Minibinder variants against an AraC-type arabinose-binding/dimerisation domain-containing protein

Target sequence: MQQFRFDKAAGLKVTYYNSNFIMTRIAKLDSLVQIGCMHLDNGGLIGYHQAAVPQLLLIVEGDGWIRTEHEKHFIQKGDAVFLEKGEWHETRTDNGMTAISIESTGLNPEEFMVKKR

Starting binder sequence: MEPDDKLAILKLETDDGTRYLSLFQNGKGNSIIAIYDKEPDPKIIAEILKGLLDDDPEVEADITPN

All structures and outcomes were predicted by computation, and none was measured experimentally.

Design 1 applied Ser31Tyr + Ile33Met + Ile35Met to the starting binder, the initial reference. All three strand residues made backbone hydrogen bonds to the target, Ile33 also touching target Ile26, Ala27 and Ile102, and Ile35 touching target Phe6 and Ile26. The variant was predicted to bind worse. Those contacts survived, while Tyr31 added packing against target Leu29, Ser31 and Val33, and Met33 against target Val33 and Ile35. The contacts did not explain the loss, and no single mutation could be blamed.

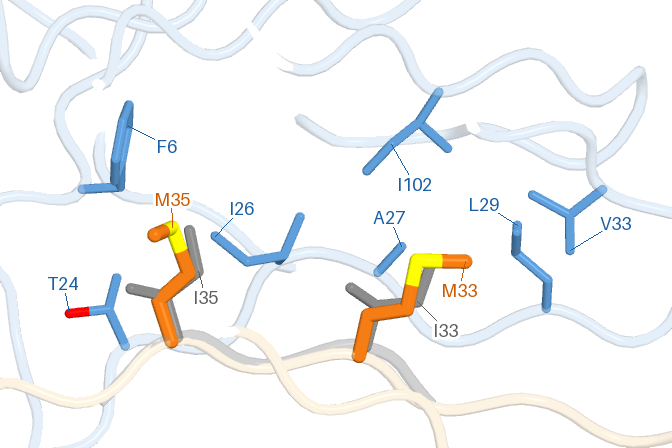
Ile33Met and Ile35Met, old side chains gray and new ones orange, with target residues including Phe6, Ile26 and Ile102 in blue. Dashes in these pictures mark polar contacts in a single prediction; the discussion ignores those that don't recur across predictions.

Design 2, Ser31Pro, replaced a serine whose backbone paired with target Leu29. Predicted affinity fell sharply. Pro31 kept a backbone hydrogen bond and touched target Leu29 and Val33, but its rigid ring and missing amide hydrogen probably suited the strand poorly.

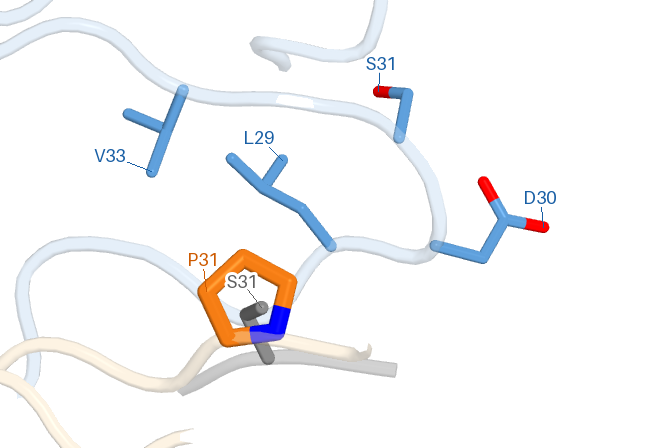
Ser31Pro with target Leu29, Asp30, Ser31 and Val33.

Design 3, Asp62Gln, changed a residue that hydrogen-bonded to target Thr15 and lay against both it and Tyr16. The binder was expected to bind as before. Gln62 lost only the packing against Thr15, suggesting that the backbone bonds mattered more than the side chain.

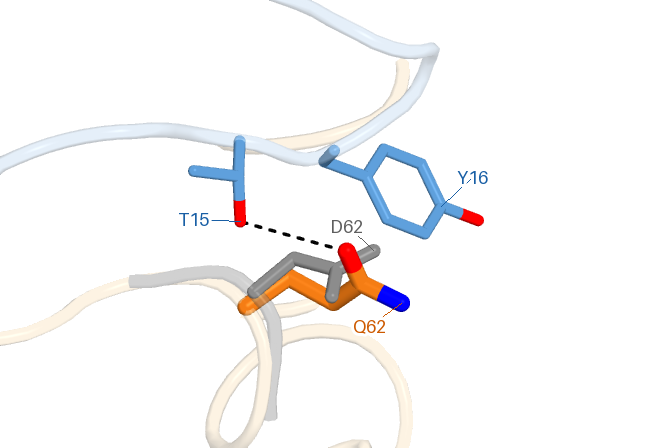
Asp62Gln with target Thr15 and Tyr16.

Design 4 was Asp16Gln + Ile33Met + Ile48Asp. Asp16 had formed a salt bridge with target Lys77, Ile33 had faced target Ile26, Ala27 and Ile102, and helix residue Ile48 had rested on target Tyr16 and Phe21. Modelled binding was far weaker than for the reference, and no reliable bound structure emerged. Losing the salt bridge or burying a charge against aromatic rings may have contributed, but the effects were not separated.

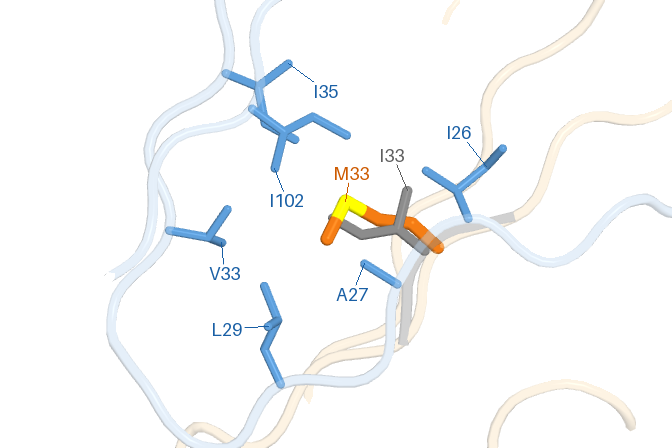
Ile33Met with target residues including Ile26, Ala27 and Ile102.

Design 5, Ser31Val, altered the strand position paired with target Leu29. The variant was predicted to bind about equally well. The backbone bond remained, although binder Leu23 lost contact with target Val33. The serine hydroxyl therefore seemed dispensable.

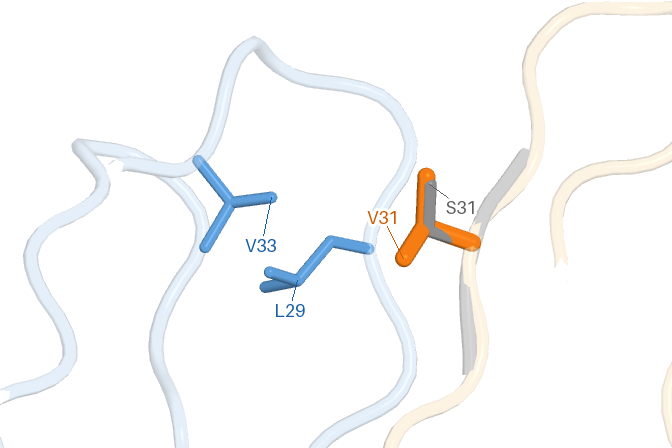
Ser31Val with target Leu29 and Val33.

Design 6, Ile33Trp, enlarged the side chain facing target Ile26, Ala27 and Ile102. Computed affinity dropped steeply. The binder could not be placed with confidence, possibly because the indole was too bulky to fit while the strands stayed paired.

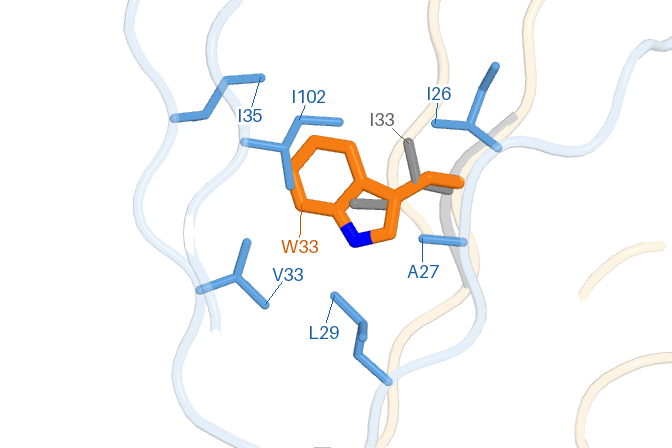
Ile33Trp with target residues including Ile26, Ala27 and Ile102.

Design 7, Thr14Arg, replaced a strand residue lying against target Glu61. The binder was expected to bind less readily. Arg14 kept that contact and hydrogen-bonded to the backbone of target Val60, but it also approached target Lys77, where charge repulsion may have outweighed the gain.

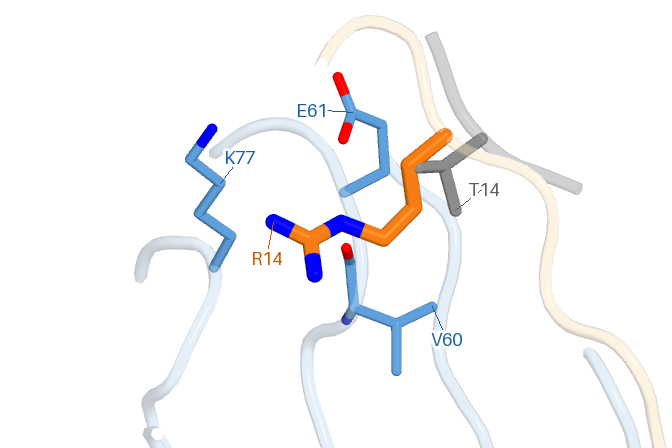
Thr14Arg with target Val60, Glu61 and Lys77.

Design 8, Asp16Tyr, changed the loop residue salt-bridged to target Lys77. In the model, the variant bound less strongly than the reference. Tyr16 lay against target Glu61 instead, which apparently did not compensate for the lost charge pair.

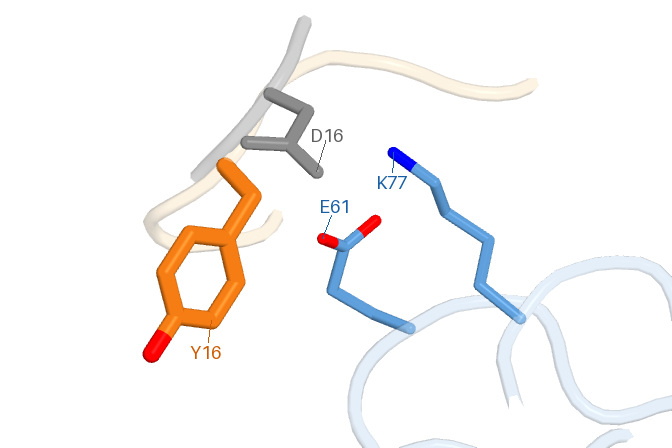
Asp16Tyr with target Glu61 and Lys77.

Design 9, Ile63Trp, altered a residue of the C-terminal strand that touched target Leu12 and Val14. The variant was predicted to bind worse. Trp63 exchanged Val14 for target Met23, and backbone pairing was lost between binder Asp62 and target Thr15 and between binder Asn66 and target Gly11. The large ring probably pushed the strand out of position.

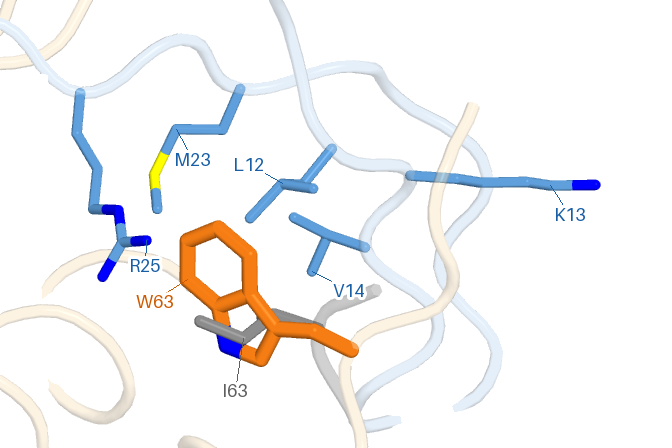
Ile63Trp with target residues including Leu12, Val14 and Met23.

Design 10, Asp15Ser, replaced a loop aspartate whose backbone hydrogen-bonded to target Glu61, with the two carboxylates close together. Computed affinity rose, and this design became the reference. Ser15 kept the backbone bond and added a side-chain hydrogen bond to Glu61, likely turning a repulsion into an attraction. Binder Leu23 also gained contact with target Ile35.

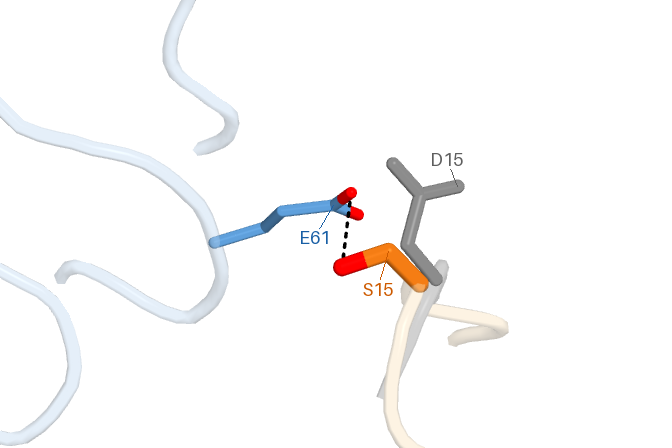
Asp15Ser with target Glu61.

Design 11, Pro65Glu, changed a strand residue that only grazed target Gly11, Leu12 and Lys13. The binder was expected to bind as before, and the mutation was not kept. Glu65 also made little contact, which probably explained the tolerance, although binder Asn66 lost its backbone bond to target Gly11.

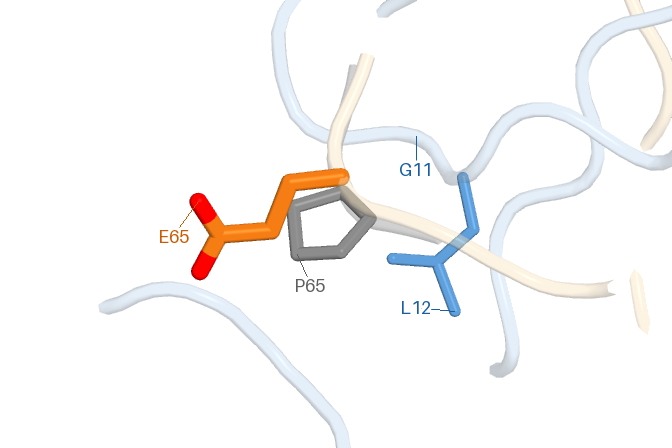
Pro65Glu with target Gly11 and Leu12.

Design 12, Ile33Phe, put an aromatic ring where isoleucine had met target Ile26, Ala27 and Ile102. Modelled binding was far weaker than for the reference. Phe33 kept the backbone pairing, but its side chain left Ile26 and Ile102 for target Leu29, Val33 and Ile35. As with tryptophan, the ring seemed unable to fit the space that isoleucine filled.

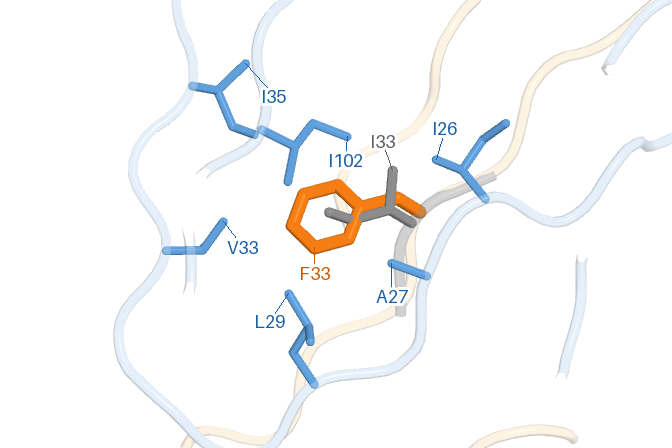
Ile33Phe with target residues including Ile26, Leu29 and Ile102.

Design 13, Asn66Ser, shortened the terminal residue, which had hydrogen-bonded to the backbones of target Lys8 and Gly11 and touched target Ile22. The variant was predicted to bind about equally well, so the reference stood. Ser66 lost the Ile22 contact but still bonded to both backbones, which apparently sufficed.

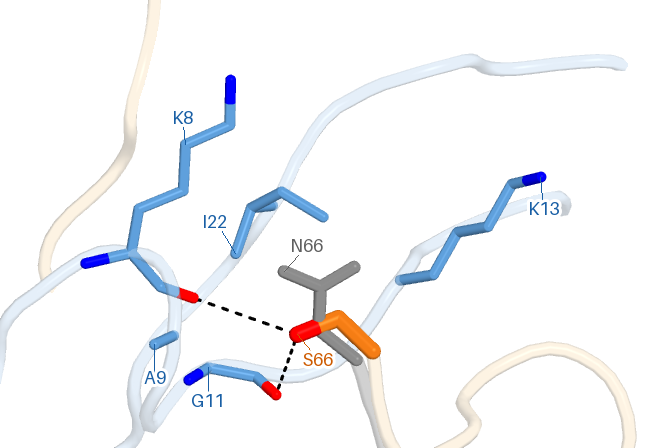
Asn66Ser with target residues including Lys8, Gly11 and Ile22.

Design 14 was Thr14Leu + Asn30Val + Asp62Ser. Thr14 had touched target Glu61, Asn30 had brushed target Leu29 and Asp30, and Asp62 had contacted target Thr15 and Tyr16. Computed affinity moved upward, and all three mutations entered the reference. Leu14 additionally reached target Val60, Val30 lay against target Lys28, and Ser62 kept the backbone bonds to Thr15. Binder Ile48 gained contact with target Val14, while binder Asp55 lost its salt bridge to Lys28. Added nonpolar contact may have helped, but none of these mutations was tested alone.

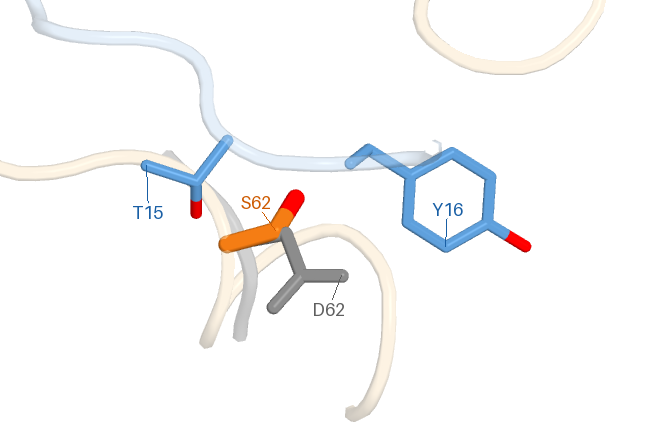
Asp62Ser with target Thr15 and Tyr16.

Design 15, Pro40Val, changed a loop residue with no consistent target contact. The binder was expected to bind more readily and became the reference. Val40 rested on target Phe21, probably extending the nonpolar cover that binder Tyr36, Ile45 and Ile48 gave that ring. Some contacts elsewhere lapsed, including that of binder Val30 with target Lys28.

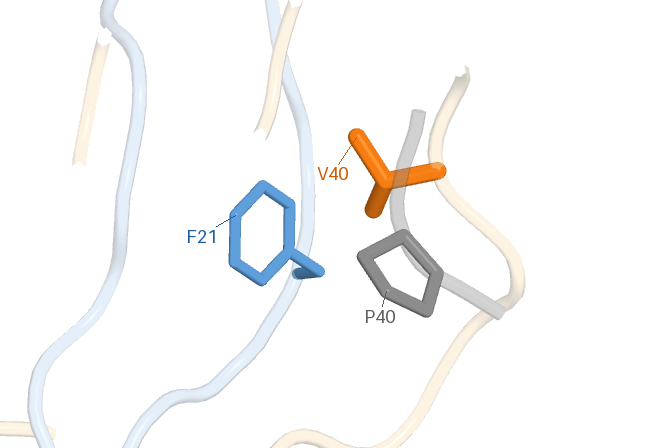
Pro40Val with target Phe21.

Design 16, Asn66Arg, lengthened the residue that contacted target Lys8, Gly11 and Ile22. In the model, the variant bound about as strongly as the reference, and it was not kept. Arg66 gained packing against target Gly11 and Leu12 but lost the Gly11 backbone bond, and pairing shifted around binder residues 30 to 33. Gains and losses may have cancelled.

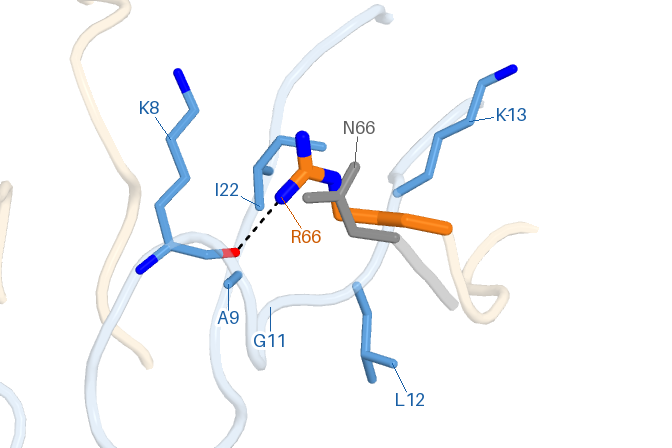
Asn66Arg with target residues including Lys8, Gly11, Leu12 and Ile22.

Design 15 ranked highest overall. It carried Thr14Leu + Asp15Ser + Asn30Val + Pro40Val + Asp62Ser and was predicted to bind far better than the starting binder, with a confidently modelled interface.

Its sequence: MEPDDKLAILKLELSDGTRYLSLFQNGKGVSIIAIYDKEVDPKIIAEILKGLLDDDPEVEASITPN

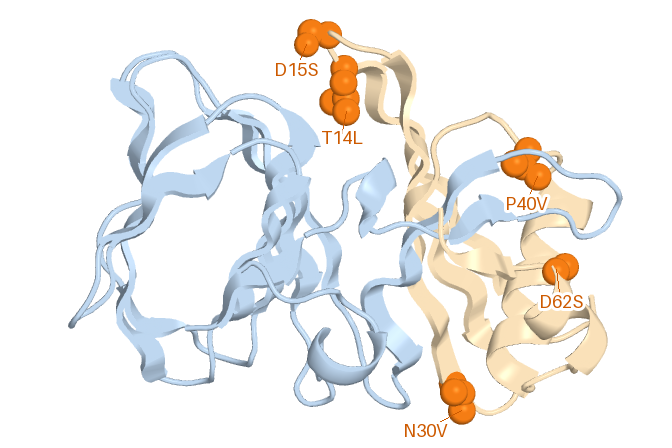
The whole final complex, target pale blue and binder pale orange, with side chains that differ from the start as orange spheres.

Overall, the predictions favored a binder that paired its backbone with the target along two stretches: binder residues 31 to 37 with target Ile22 to Leu29, and binder residues 62 to 66 with target Gly11 to Thr15. Isoleucines at binder positions 33, 35 and 63 supplied aliphatic packing along these strands, while Tyr36, Val40, Ile45 and Ile48 gave target Phe21 nonpolar surroundings. Near target Glu61 and Lys77, the preferred binder residues were a small neutral hydrogen-bond donor at 15 and an acid at 16, with leucine at 14 supported only in combination. Positions 62, 65 and 66 tolerated the polar replacements tried, and 31 accepted serine or valine.

The predictions argued against aromatic rings at binder positions 33 and 63, proline at 31, loss of the salt bridge to target Lys77, and like charges facing the target from 14 or 15. Methionines at 33 and 35 and an acid at 48 were also suspect, though tested only alongside other mutations.